Shaping a nanobody against nitrogen regulatory protein P-II

Our target is P-II, a bacterial signalling protein that helps regulate nitrogen metabolism.

The target sequence is: MKLTTVRLVTIIAEPVLKDRLIHEIHALGAHGYTISEVHGEGTRGIHASQWQGGNIKIETLVSPEVADHILEAMADHYFPNYAVIAYVTDVQVMRGEKFA

Our starting nanobody is: EVQLVESGGGLVQAGGSLRLSCAASGFDIEDYIMTWYRQAPGKEREWVAAIFSSGSIYYADSVKGRFTISRDNSKNTVYLQMNSLKPEDTAVYYCNVLIYDDDDEPDDYWGQGTQVTVSS

Modelled complex:
């Protein structure tokens, strides 16, 4: 069994940003993504979703290069004006050559 | 109708330069993210560069410092200036846009591609 190390980029944001975030990560080379609904309490005050459900979590498995581009774009376009959390986790996957 | 037409490809010696154009119709490029991809024989399509509606620009590490993406909104055209070309840059180059509106799912649009061949 061969495992390949790739980057998991996770973005947590308000639901209103969903389509914009998906467009941007796609434009930066992400091959696919997973979206889930999440609830939580953040140090930067992500509070907007208590009446309308939780926030969204977008996950995408990408190469280190694509991960860096996604983080740069989040910093450029979102961190100044929006409550967005983005982070990276190293993971091992089967058939990882499709994600790099 | 959305259309993307790439041009400017050709045969060039290593170390040379080419400028690719992507002429767009059916939408205004300044409102969308415009992207260049390339595909070498036997390889998967590779992301190369993007220019966002905001003017933000991103490059693949393999081309950073050698390639420059730009746009001319008055001509509705995106460019890729490729300098210091290497044989490894040999590929068909594609322009891409993802178009979203409130009523429909986003649609991916591709040009037909333009061949770039870099000889030693």

The site is largely helical, with target residues from Asp19 to Leu28 and from Glu65 to His77, plus Gly29 in a loop. Numbering runs sequentially along each chain, not by an antibody scheme. Every structure and binding outcome here is computed, and none has been measured. Each trial makes a substitution in the parent, the best binder so far.

We begin with phenylalanine 52 to histidine, in CDR2. The starting binder has no reliable placement on the target, so we cannot say what Phe52 touches. For this substitution, predicted binding is lower. The variant is also unplaced, leaving no contacts to explain why.

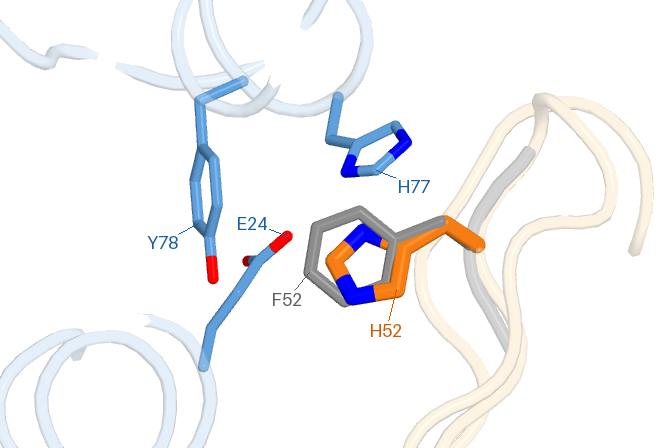
Phenylalanine 52 to histidine near target Glu24, His77 and Tyr78, with the old binder laid onto the new pose, the old side chain gray, the new orange and target residues blue. The close-ups each come from a single predicted structure, whose polar contacts are dashed; a bond that most other predictions lack is treated as absent in the text.

Next is tyrosine 58 to phenylalanine, removing a CDR2 hydroxyl whose partners are unknown. Here the substitution lowers predicted binding. The pose stays uncertain, and so does the cause.

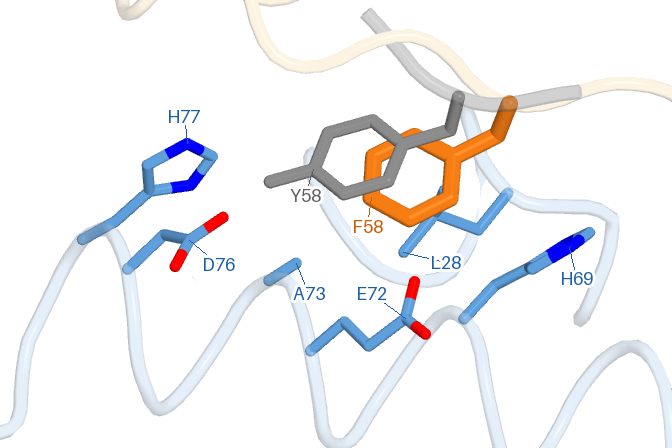
Tyrosine 58 to phenylalanine, with target Leu28, His69, Glu72, Ala73, Asp76 and His77.

In CDR1 we try isoleucine 33 to glutamate, again without known contacts. Carrying this new charge, the binder forms a weaker predicted interaction than the parent. There is still no dependable structure to interpret.

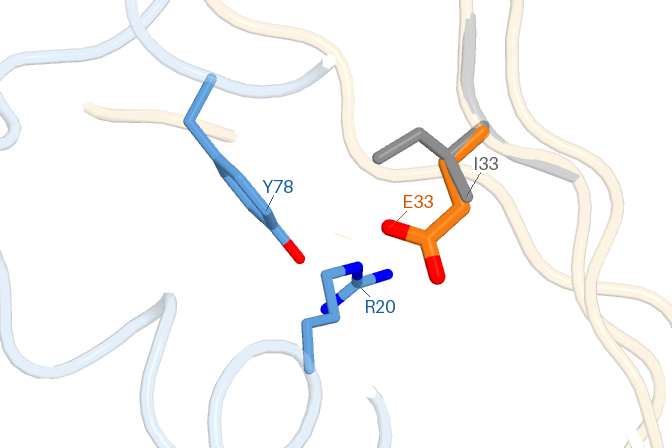
Isoleucine 33 to glutamate near target Arg20 and Tyr78, with the old binder laid onto the new pose.

Serine 56 to proline alters another CDR2 residue with no assigned partner. For this substitution, predicted binding is lower. Proline restricts the backbone, but with neither binder placed, we cannot tell whether that matters.

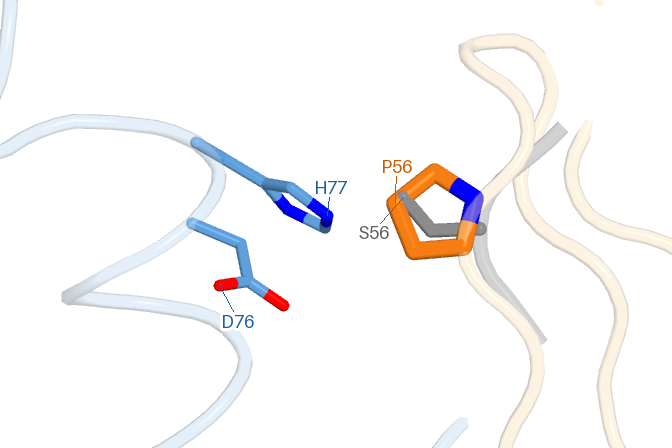
Serine 56 to proline, with target Asp76 and His77.

Now take serine 53 to tryptophan, also in CDR2 and with no established contacts. Here the substitution raises predicted binding. A credible pose appears, with Trp53 against the target's Glu24. The broad ring probably offers a contact surface that serine cannot. This variant becomes the parent.

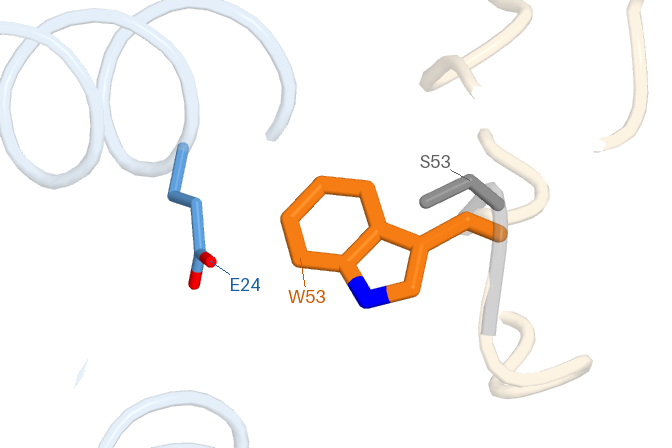
Serine 53 to tryptophan, with target Glu24.

In CDR3, leucine 98 to proline replaces a residue resting against the target's His23. Carrying proline, the binder forms a stronger predicted interaction than the parent. Pro98 touches target His23, His26 and Ala27, and its backbone hydrogen bonds to His23. The binder's Pro106 and Asp108 also gain contact with His26, suggesting that proline settles the loop against the helix. We carry it forward.

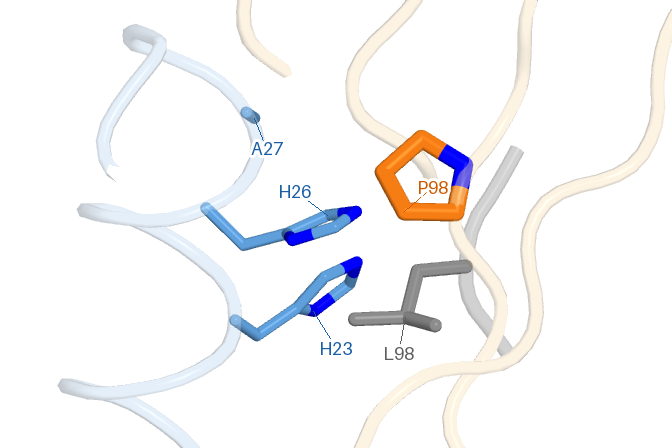
Leucine 98 to proline, with target His23, His26 and Ala27.

Threonine 35 to serine removes a methyl group from a CDR1 residue that only grazes the target's Ala27. For this substitution, predicted binding is much lower, and the pose becomes unreliable. So light a contact hardly explains that; perhaps threonine supports the binder's own structure.

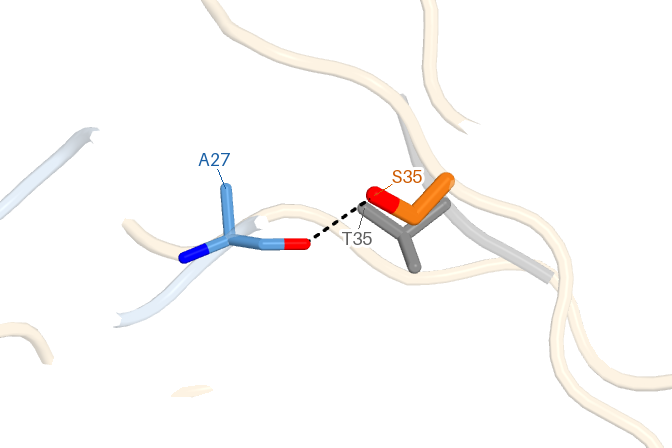
Threonine 35 to serine, with target Ala27.

Phenylalanine 52 to methionine replaces a ring that now lies against target Glu24, Leu28 and His77. Here the substitution lowers predicted binding. Met52 keeps Glu24 and Leu28 but misses His77. The binder's Trp53 and Tyr100 gain contact with target His23, while Pro98 leaves Ala27 and Tyr100 leaves Asp19. A flexible chain may fill this space less well than a flat, nonpolar ring.

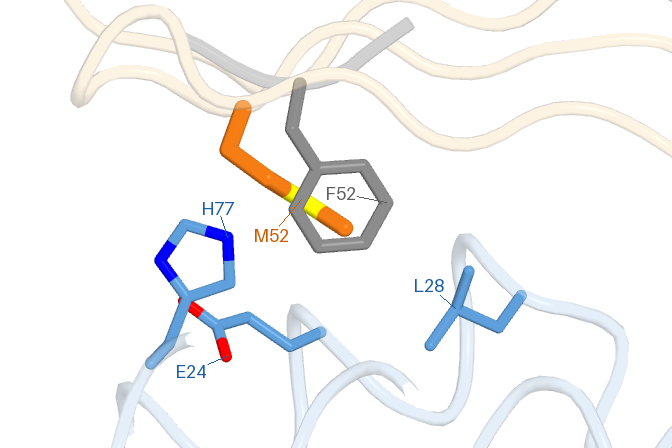
Phenylalanine 52 to methionine, with target Glu24, Leu28 and His77.

Aspartate 108 to histidine changes a CDR3 residue that touches and hydrogen bonds to the target's His26. Carrying histidine, the binder forms a far weaker predicted interaction than the parent. It can no longer be placed reliably, plausibly because His26 needs the compact carboxylate as a partner.

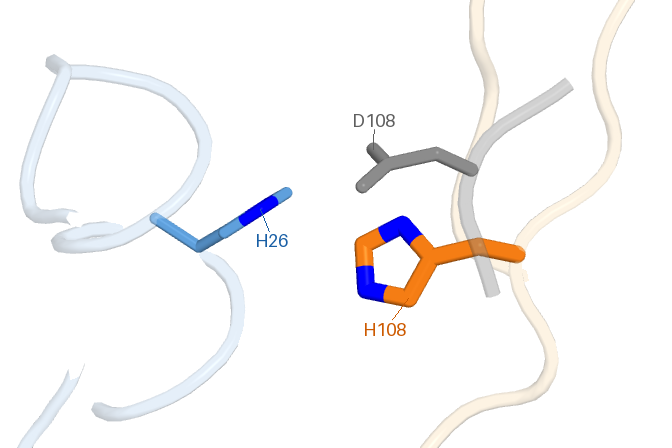
Aspartate 108 to histidine, with target His26.

Nearby, proline 106 to leucine changes a residue touching target Ile22, His23 and His26. For this substitution, predicted binding is much higher. Leu106 has the same neighbours, but its larger nonpolar side chain probably fits them more fully. The binder's Trp53 and Tyr100 gain contact with target His23, Tyr100 shifts its hydrogen bond to the backbone of Asp19, and Pro98 leaves Ala27. This is our new parent.

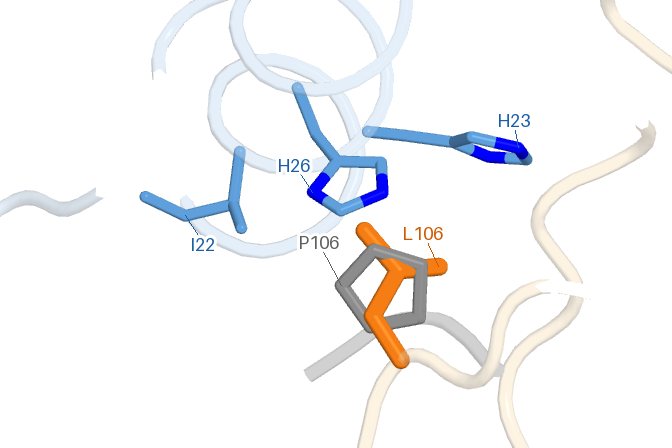
Proline 106 to leucine, with target Ile22, His23 and His26.

On this parent we revisit phenylalanine 52 to methionine, with the ring still against target Glu24, Leu28 and His77. Here the substitution lowers predicted binding. Met52 now keeps all those neighbours, and the binder's Tyr37 gains contact with target His31. Losing His77 therefore cannot be the general explanation; the quality of the ring's fit seems more likely.

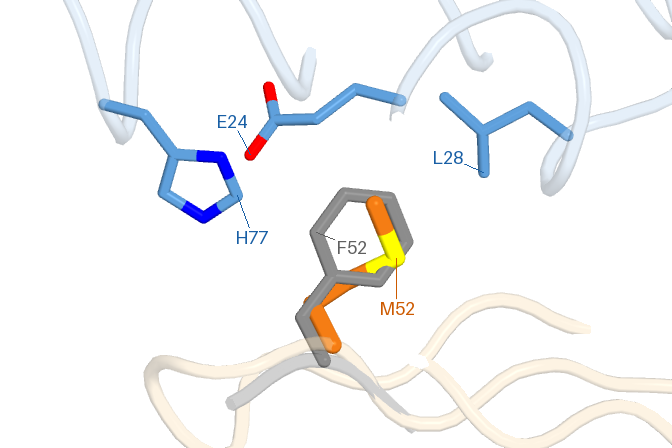
Phenylalanine 52 to methionine in the Leu106 parent, with target Glu24, Leu28 and His77.

Serine 56 to leucine replaces a residue that now hydrogen bonds to the target's His77. Carrying leucine, the binder forms a weaker predicted interaction than the parent. Leu56 leans against target Asp76 and His77, but the hydrogen bond is gone. This polar spot seems to prefer a small hydroxyl, which proline also lacks.

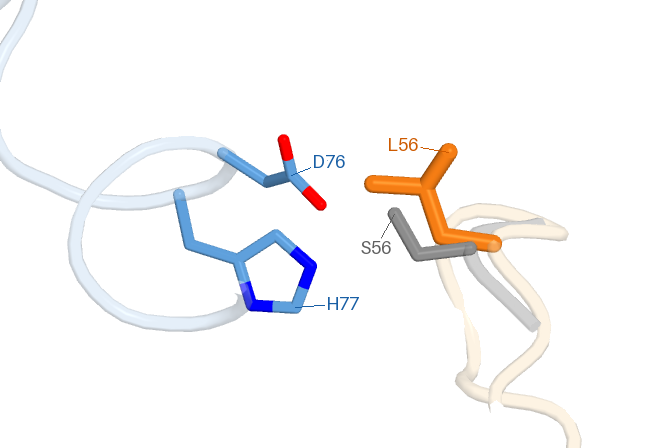
Serine 56 to leucine, with target Asp76 and His77.

Isoleucine 33 to arginine changes a residue nestled against target His23, Glu24 and Ala27. For this substitution, predicted binding is much lower, and no trustworthy pose remains. Although Glu24 offers an opposite charge, the space may be too closely fitted to isoleucine to accept another shape.

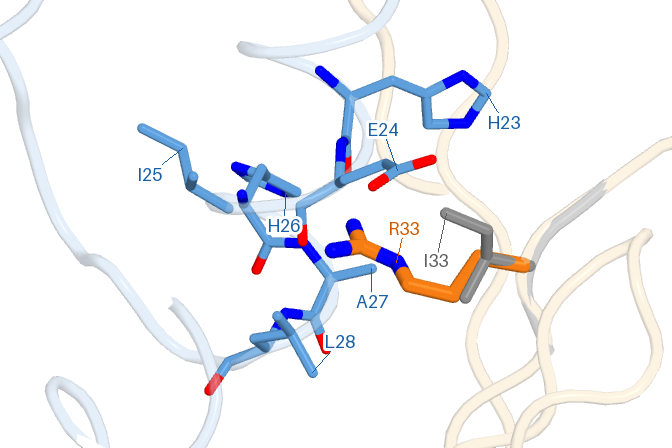
Isoleucine 33 to arginine, with the variant laid onto the earlier pose beside target His23 through Leu28.

Aspartate 108 to isoleucine returns us to the hydrogen bond with the target's His26. Here the substitution sharply lowers predicted binding, and the placement becomes uncertain. With both histidine and isoleucine faring poorly, we infer that the small acidic group matters.

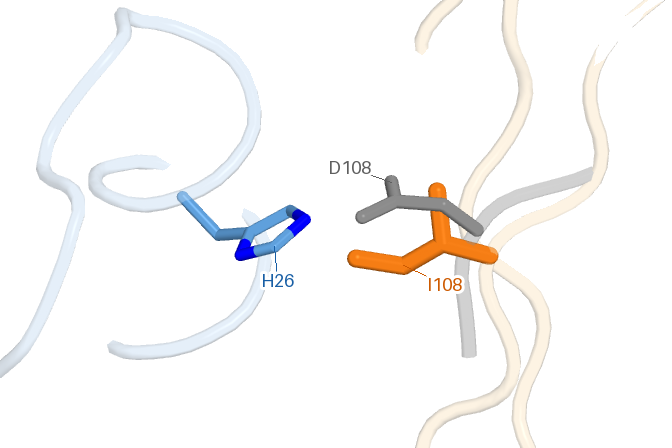
Aspartate 108 to isoleucine, with the variant laid onto the earlier pose beside target His26.

Leucine 106 to lysine puts a charge where leucine meets target Ile22, His23 and His26. Carrying lysine, the binder forms a far weaker predicted interaction than the parent. Lys106 merely brushes His26. The binder's Trp53 loses target Arg20 and His23, and Tyr100 loses its hydrogen bond to Asp19. This patch apparently prefers nonpolar side chains, leucine more than proline.

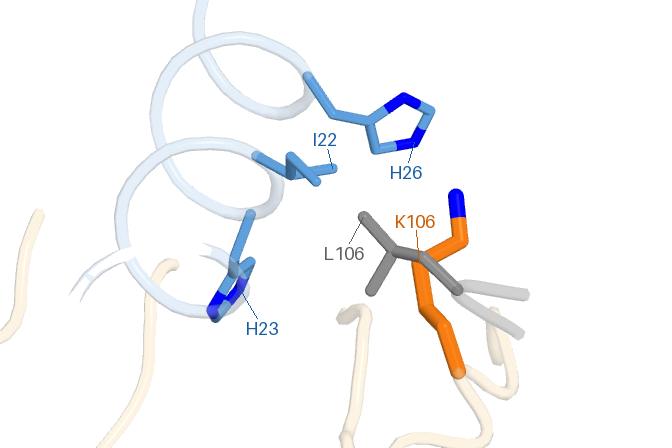
Leucine 106 to lysine, with target Ile22, His23 and His26.

Tyrosine 100 to tryptophan changes a CDR3 ring that touches target Asp19 and His23 and hydrogen bonds to the Asp19 backbone. For this substitution, predicted binding is about steady. Trp100 lies against Asp19 and Ile22 without that bond, so new packing may offset the loss. The parent keeps tyrosine.

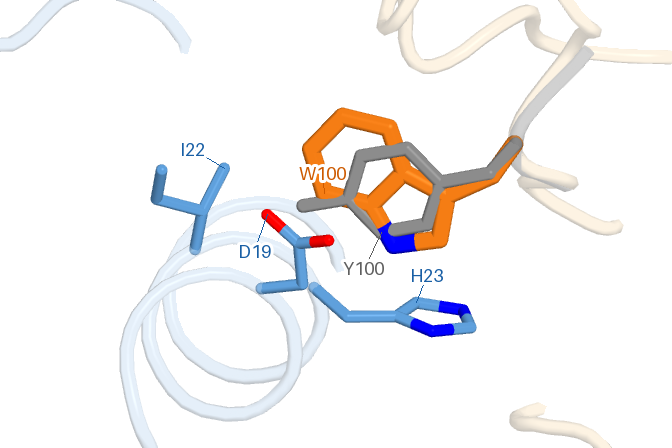
Tyrosine 100 to tryptophan, with target Asp19, Ile22 and His23.

Serine 54 to threonine adds a methyl group to a CDR2 residue hydrogen bonded to the target's His77. Here the substitution keeps predicted binding roughly steady. Thr54 retains the bond and also presses against His77, while the binder's Trp53 loses target Arg20. Keeping the hydroxyl is probably what counts. The parent stays unchanged.

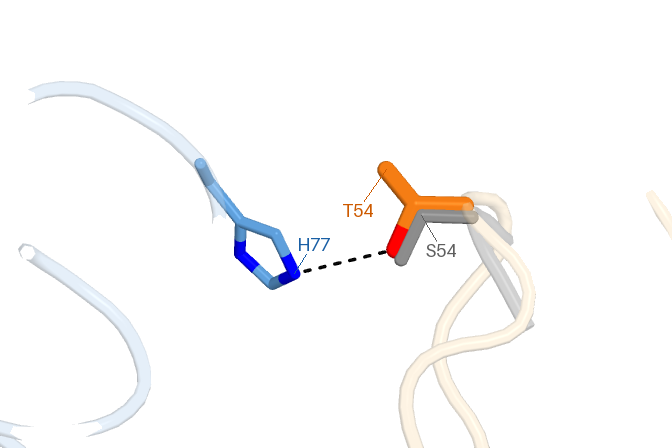
Serine 54 to threonine, with target His77.

Isoleucine 33 to leucine moves a branch in the side chain facing target His23, Glu24 and Ala27. Carrying leucine, the binder forms a far weaker predicted interaction than the parent, and its pose is unresolved. Since size and nonpolar character are preserved, isoleucine's particular shape appears to matter.

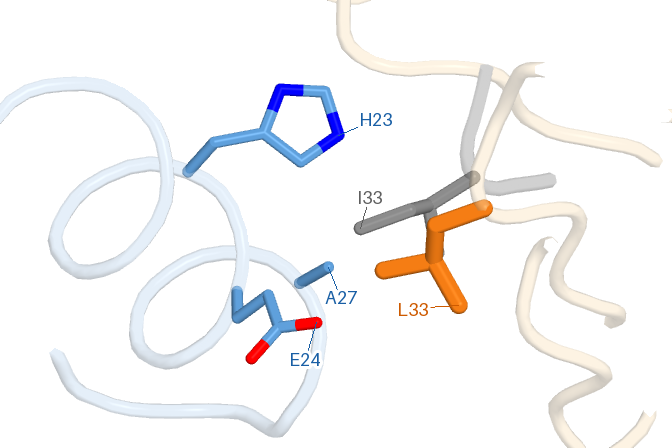
Isoleucine 33 to leucine, with target His23, Glu24 and Ala27.

The best design overall combines serine 53 to tryptophan, leucine 98 to proline and proline 106 to leucine. Its predicted binding is far stronger than the starting binder's, and its interface is modelled with confidence.

Its sequence is: EVQLVESGGGLVQAGGSLRLSCAASGFDIEDYIMTWYRQAPGKEREWVAAIFWSGSIYYADSVKGRFTISRDNSKNTVYLQMNSLKPEDTAVYYCNVPIYDDDDELDDYWGQGTQVTVSS

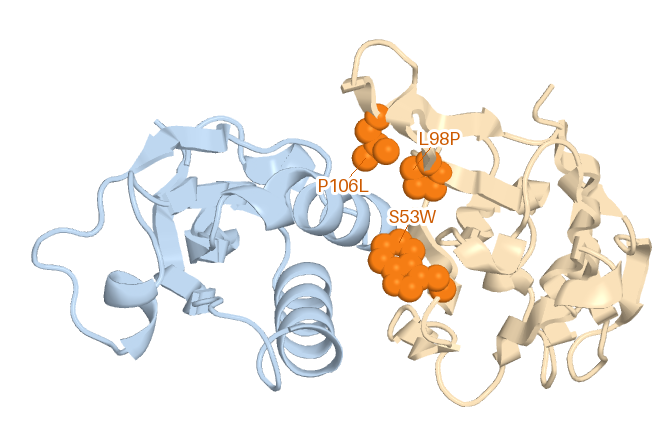
The final complex, with the target pale blue, the binder pale orange and side chains that differ from the start as orange spheres.

So what does this target want? Along its helix from Asp19 to Leu28, the predictions favor well-fitted, largely nonpolar binder side chains: isoleucine at 33, phenylalanine at 52, tryptophan at 53, proline at 98, leucine at 106, and tyrosine or tryptophan at 100. They also favor specific polar partners, with aspartate at 108 for the target's His26, and serine at 56 and serine or threonine at 54 for its His77.

The binder's Tyr58 extends the modelled interface, touching target Leu28, Glu72 and Ala73 and hydrogen bonding to Asp76. Binder residues Trp47, Tyr59 and Asp61 add contacts too, though their importance is untested, and Asp61 sits near the like charge of target Glu65.

The predictions disfavor charge at binder position 33, lysine at 106, methionine or histidine at 52, and losing the carboxylate at 108 or the hydroxyl at 56 or 58. They also caution against assuming that a similar side chain will do, since leucine for Ile33 and serine for Thr35 both bring large computed losses.